Target, the tellurite resistance protein TehB from Erythrobacteraceae (possibly a single domain): MVRLTPRGDLPPASEAYRTIGPFDAQSLPQGLRAEHSLKPGTWAVLLLSEGSLRFVWDDETGGAEMLTAPVELIVPPQALHHVEGDGPFTVRITFHRDSASADSPG

Starting nanobody: QVQLVESGGGLVQAGGSLRLSCAASGFTSSIYRMAWFRRAPGKEREFVAAIYWDSGSTFYTDSVKGRFTISRDHAKNTVSLQMNSLRPEDTAVYYCATSELSSPKRYWGQGTRVTVSA

A model of the two together, with the target as the first chain:
Amino acid sequence: MVRLTPRGDLPPASEAYRTIGPFDAQSLPQGLRAEHSLKPGTWAVLLLSEGSLRFVWDDETGGAEMLTAPVELIVPPQALHHVEGDGPFTVRITFHRDSASADSPG
Amino acid sequence: QVQLVESGGGLVQAGGSLRLSCAASGFTSSIYRMAWFRRAPGKEREFVAAIYWDSGSTFYTDSVKGRFTISRDHAKNTVSLQMNSLRPEDTAVYYCATSELSSPKRYWGQGTRVTVSA
């Protein structure tokens, strides 16, 4: 499994708390195709298990990742981004929180 | 199935040393990160140290920096915690833990007790 951390790794005490997906090109939520960011204290791991898609950083730093499965990409809080691709692909997103720094409803 | 087994705990005088070990077995995917947590009597579990498996990068909670050293052995799938200059406030059950990146699954050992007497 290739793991990409272009904007840094998960915090050492972080924990996974929710997974969404799997999605393909038809089921991928529109919000992920639009520019968006994770709230403070929330990280995401994008798992591309099949196919390819393009991940674009929309912040001042910019850049893009052409993802080819299998790959995990780590996305930090507050960095604007979106995804592009018409398929075929299979992707799921797992959210992580830093339990040392955030209130956690559970 | 996945198991984490801690060992090396015991009773030690303040200023002494202990080496904890955690053996991981039953994993079918690569380990991302291994961590030690501890739970003192009457307290919630707290983070102690972590090591990122591939890079070897390490992180420590402030109260143990300079006294504790985390290390890993790729061939044995083990992580160790060398604890030097132990203090009574280090008294706790120490747990080895890991989690998956792409699911909310977490794995904990049963714990190993460390008692530091004054």

The site combined the target's D9–S14 loop with strand residues including R3, E15, Y17, V45, L47, E72, T94 and H96. The binder's CDR1, CDR2 and framework F47 gathered around the loop, while CDR3 lay against the strands. Numbering is sequential along each chain, with no antibody scheme, and residues are the binder's unless marked as the target's. All structures and binding outcomes here were computed, and none was measured. The template is the best design so far, initially the starting nanobody.

The short version for S102T: likely worse binding. In CDR3, S102 had rested against target L47 and hydrogen-bonded to target E72, with its backbone bonded to target T94. Threonine keeps the hydroxyl, so its extra methyl may have crowded the spot, but the variant could not be placed reliably.

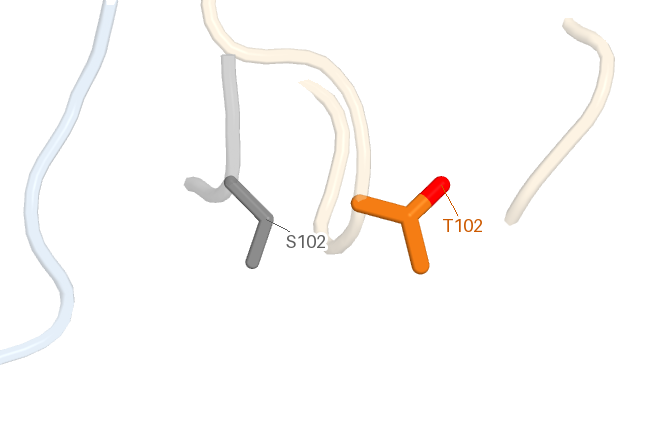
S102T, with the old binder laid onto the new pose, the old side chain gray and the new orange; target residues, otherwise blue, are too distant to draw. Dashes in these pictures mark polar contacts in a single prediction; the description keeps to bonds found in a majority of the models.

For the S102N variant, the interface was predicted to bind far worse. No dependable arrangement emerged. Asparagine is polar too, but larger, which suggested that the space by target L47 and E72 called for a small side chain.

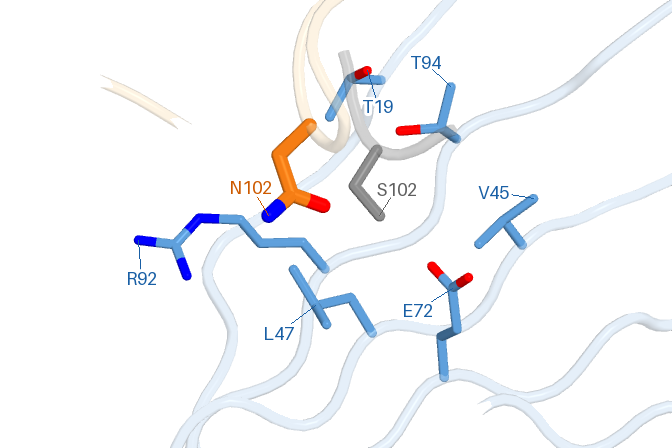
S102N with target T19, V45, L47, E72, R92 and T94.

Checked R106Y in silico; it looked like a binder upgrade. This CDR3 swap gave up a salt bridge to target E15, though the tyrosine still lay against that residue. Elsewhere, L101 gained contact with target L10, and Y52 lost contact with target P12. These shifts did not clearly explain the gain. R106Y became the template.

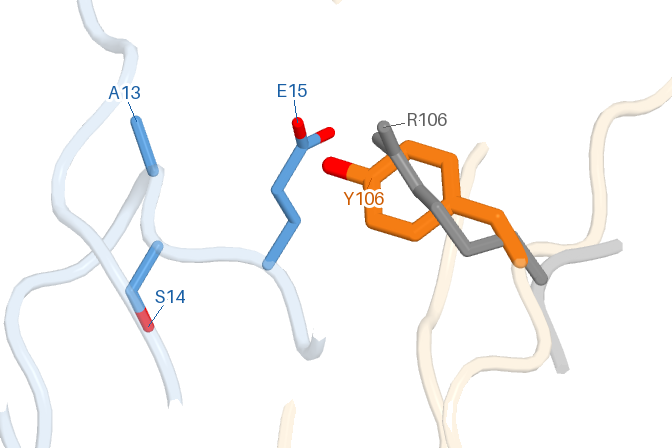
R106Y with target A13, S14 and E15.

The variant with S57R, E100Y and P104V looked like a far worse binder than the template in prediction. S57 in CDR2 had lacked a steady partner, while in CDR3 E100 had grazed target A16 and H96, and P104 had sat against target A16 and Y17. The new placement was uncertain, and this variant alone could not apportion blame.

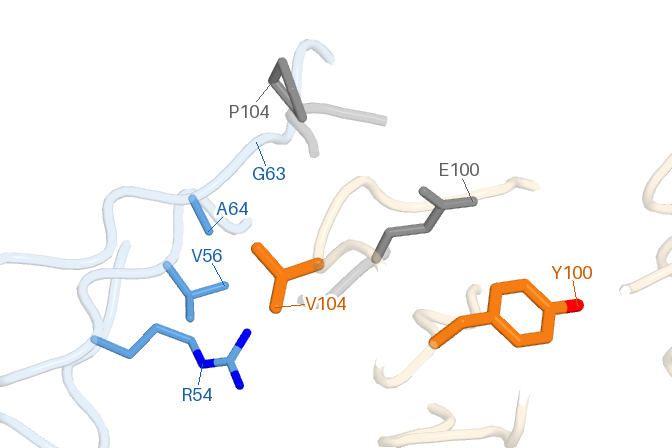
P104V and E100Y, with the old binder laid onto the new pose, and target R54, V56, G63 and A64.

The short version for P104V alone: likely far worse binding. Valine is also hydrophobic, but lacks the ring with which proline restrains the backbone. In this template, CDR3 may have needed that restraint to meet target A16 and Y17, although the complex was too uncertain to confirm it.

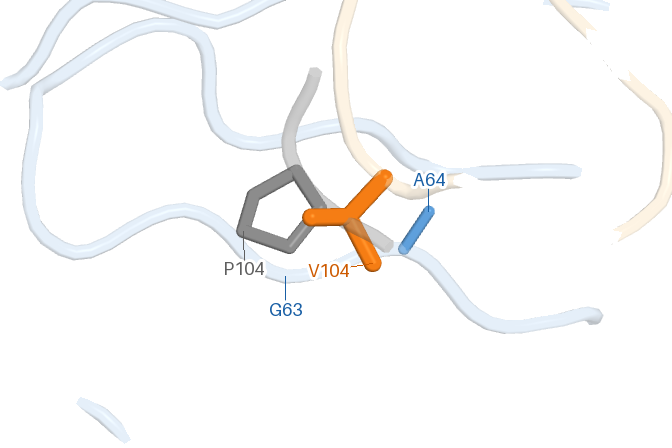
P104V, with the old binder overlaid on the new pose, and target G63 and A64.

For the variant with Y52A, E100T and S102M, modelled binding was far worse. In CDR2, Y52 had leaned on target D9 and hydrogen-bonded to the backbone of target L10. The swaps removed its ring, shortened E100 and replaced the small, polar S102 with a long hydrophobic residue. No reliable pose remained, and any of them could have contributed.

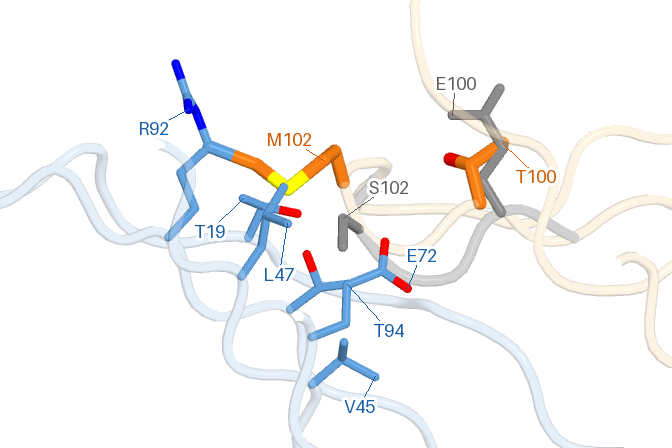
S102M and E100T with target T19, V45, L47, E72, R92 and T94.

Checked Y32G in silico; it looked like a large downgrade. This CDR1 tyrosine had nestled against target R3, D9, L10 and I74, hydrogen-bonding to target D9 and the L10 backbone. Glycine offers neither ring nor hydroxyl and loosens the chain, which probably explained why the binder found no settled position.

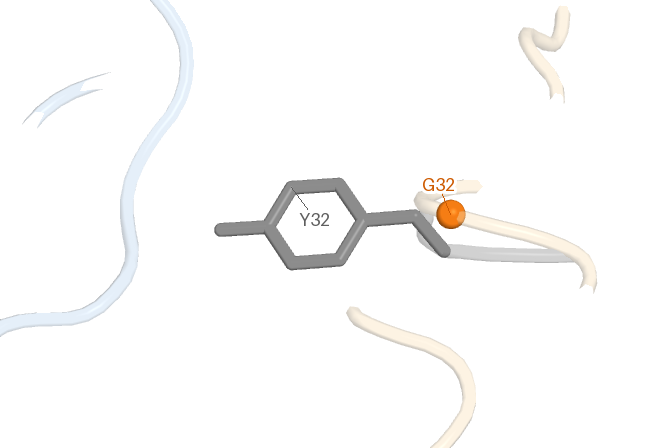
Y32G, with the old binder laid onto the new pose and no target residue near enough to draw.

The variant with Y52L, F59Y and S103R looked like a far worse predicted binder than the template. It removed the Y52 hydroxyl, added one to the F59 ring that had met target P12, and put a long, charged side chain where S103 had skimmed target A16, T19 and T94. The geometry was unreliable, and the effects could not be separated.

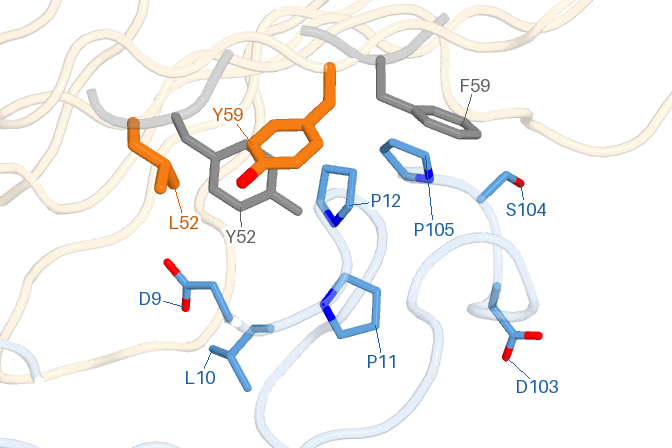
Y52L and F59Y with target D9–P12 and D103–P105.

The short version for E100Y alone: likely far worse binding. E100 had only brushed target A16 and H96, and the variant had no trustworthy pose, so contacts did not explain the drop. The added bulk or the lost charge may have disturbed CDR3.

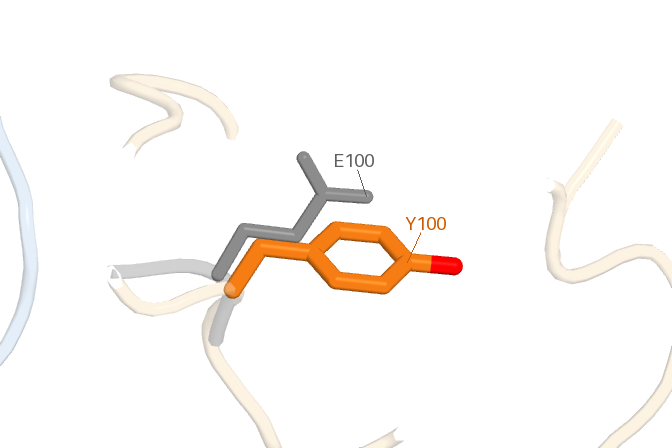
E100Y, with no target residue close enough to draw.

For the Y52G variant, the interface was expected to bind far worse. The side chain that had met target D9 and the L10 backbone was gone, and the binder's placement became doubtful. This suggested that Y52 helped hold the target loop.

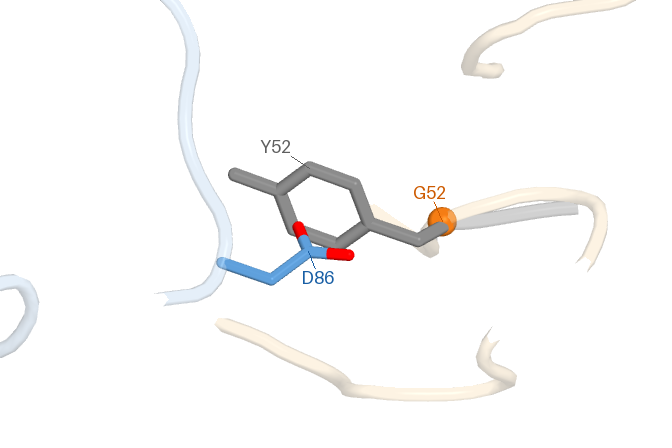
Y52G, with the old binder overlaid on the new pose, and target D86.

Checked S57R, P104V and Y106R together in silico; they looked like a large binder upgrade. Where S57 had made no steady contact, R57 formed a salt bridge with target D9. V104 kept proline's contacts with target A16 and Y17 and also reached target R18. The restored R106 formed salt bridges with target E15 and D103, whereas tyrosine had simply rested on E15.

P104V had fared badly on the Y106 template, so its effect evidently depended on context. The arginines may have secured an arrangement in which valine fitted, but no swap could take individual credit. This variant became the template.

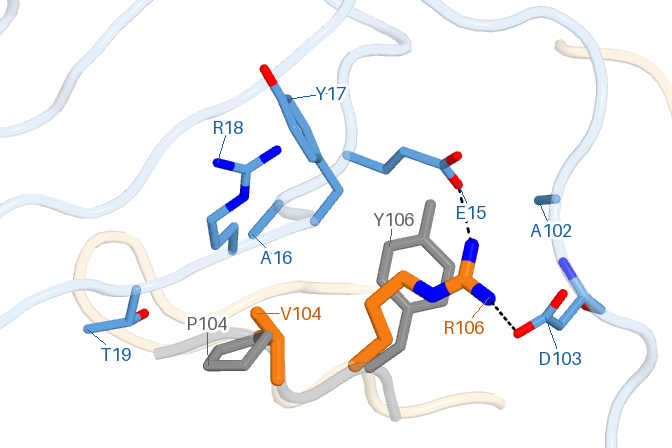
P104V and Y106R with target E15–T19, A102 and D103.

The R33K variant looked like a far worse binder than the template when modelled. In CDR1, R33 had hydrogen-bonded to the backbone of target P11, P12 and S14, and to the S14 side chain. Lysine retained only the packing and backbone bond at target P12, while R106 picked up a bond to the target S14 backbone. Charge was conserved, so the loss pointed to arginine's broad guanidinium group, which can serve several acceptors at once.

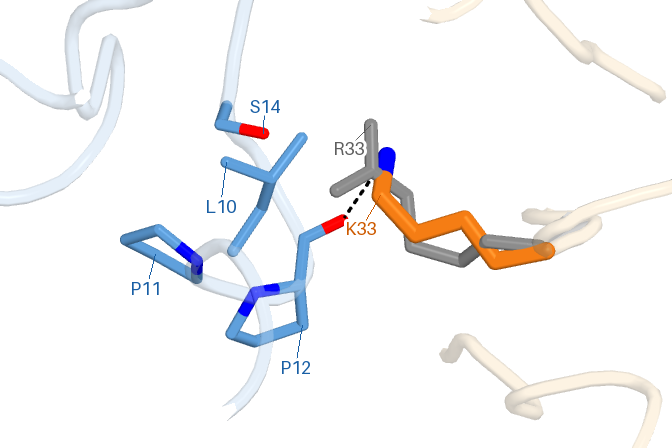
R33K with target L10, P11, P12 and S14.

The short version for S30N, Y52W and R57Y together: likely far worse binding. S30 in CDR1 had hydrogen-bonded to target R3, and Y52 and R57 had both engaged target D9. Tryptophan is bulkier than tyrosine and lacks its hydroxyl, and Y57 could not supply a salt bridge. With no convincing pose, the cause stayed unresolved.

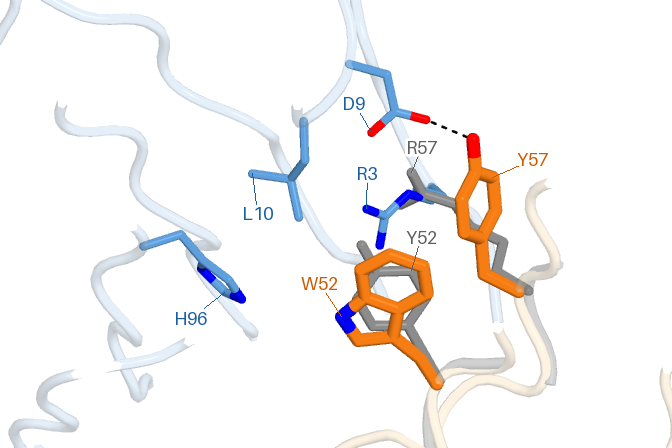
Y52W and R57Y, with the old binder laid onto the new pose, and target R3, D9, L10 and H96.

For the S103Y variant, predicted binding was about the same. Like serine, tyrosine only grazed target A16, T19 and T94, adding a light touch on target R92. R106 gained a bond to the target S14 backbone, and L101 lost contact with target L10. The position seemed to have room for a ring but little use for one, and the template stayed.

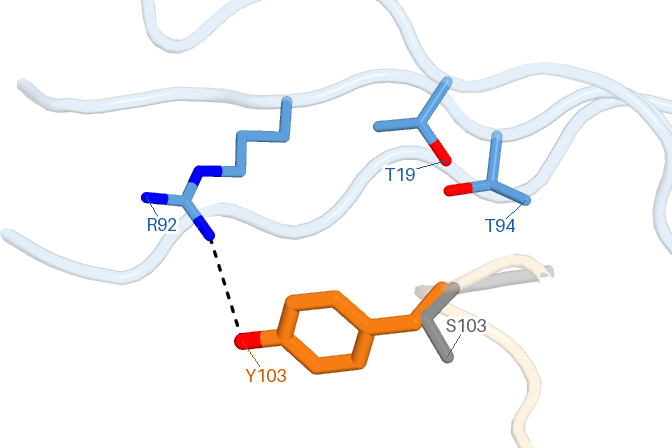
S103Y with target T19, R92 and T94.

Checked Y52L alone in silico; it looked like a large downgrade. The binder could not be positioned with confidence. Leucine has neither a flat ring for target D9 nor a hydroxyl for the target L10 backbone, so hydrophobic bulk alone appeared insufficient.

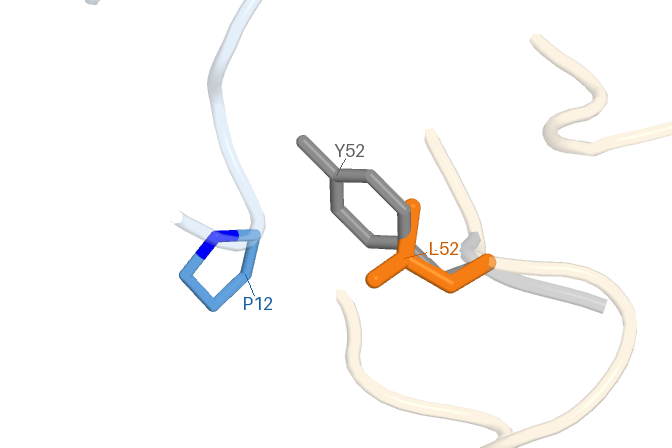
Y52L, with the old binder overlaid on the new pose, and target P12.

The R33I variant looked like a far worse predicted binder than the template. Isoleucine's side chain cannot donate any of the hydrogen bonds that arginine had made to the target loop, and no stable placement was found. Together with R33K, this suggested a specific need for arginine.

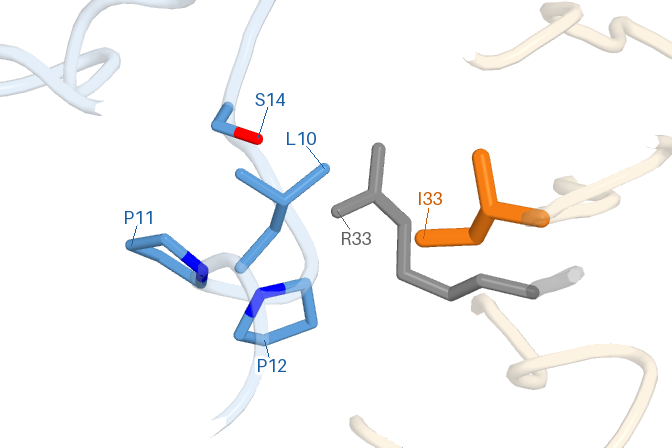
R33I with target L10, P11, P12 and S14.

The short version for R33K, S55N and S103P together: likely far worse binding. S55 in CDR2 had had no consistent contact and S103 only faint ones, and the new pose was uncertain. R33K had been costly alone and may have sufficed, leaving the effects of the other swaps unknown.

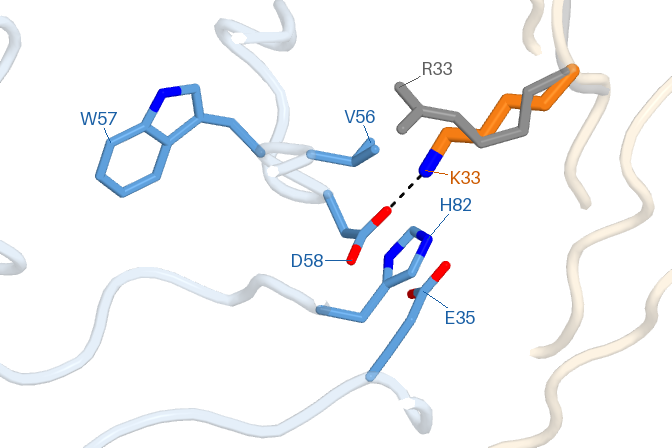
R33K, with the old binder laid onto the new pose, and target E35, V56, W57, D58 and H82.

For the L101T variant, the interface was computed to bind about as well as before. L101 had packed against target R3, L10, V45 and E72. Threonine kept the contact with target V45 and the backbone bond to target H96, and hydrogen-bonded to target E72, while S30 and I31 lost their bonds to target R3. The new polar contact may have offset the losses. The template was unchanged.

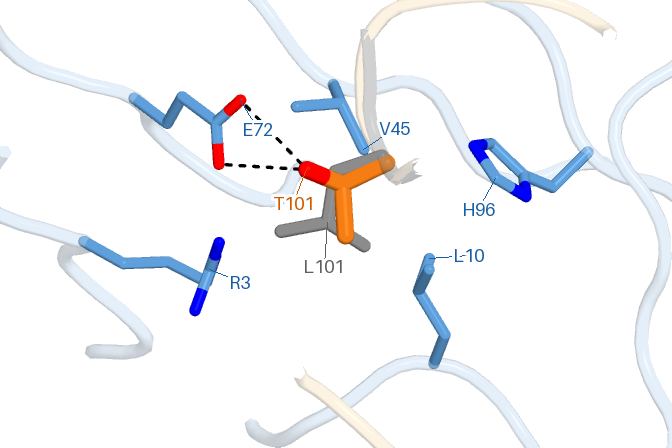
L101T with target R3, L10, V45, E72 and H96.

The best design overall was the variant made with S57R, P104V and Y106R. Because position 106 had returned to arginine, it differed from the start only by S57R and P104V. It was predicted to bind far better than the start, with a confidently modelled interface.

Its sequence: QVQLVESGGGLVQAGGSLRLSCAASGFTSSIYRMAWFRRAPGKEREFVAAIYWDSGRTFYTDSVKGRFTISRDHAKNTVSLQMNSLRPEDTAVYYCATSELSSVKRYWGQGTRVTVSA

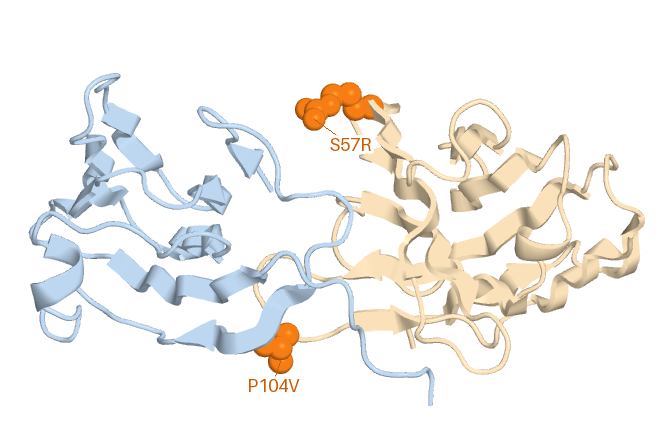
The whole final complex, with the target pale blue, the binder pale orange and the changed side chains, R57 and V104, as orange spheres.

The predictions favored a binder that held the target's D9–S14 loop with Y32 and Y52, each offering a ring and a hydroxyl, and with R33 bonding along the loop's backbone. F47, A50 and F59 surrounded target P12, though none was varied alone. Along the strands, they favored a small serine at 102 and retention of E100, with the backbone of 101 and 102 bonded to target H96 and T94. The best combination set R57 against target D9, V104 against target A16–R18, and R106 against target E15 and D103. Threonine at 101 and tyrosine at 103 were tolerated without gain. The changes to avoid were stripping the rings from 32 or 52, replacing R33 even with lysine, enlarging S102, placing tyrosine at 100, and introducing V104 alongside Y106.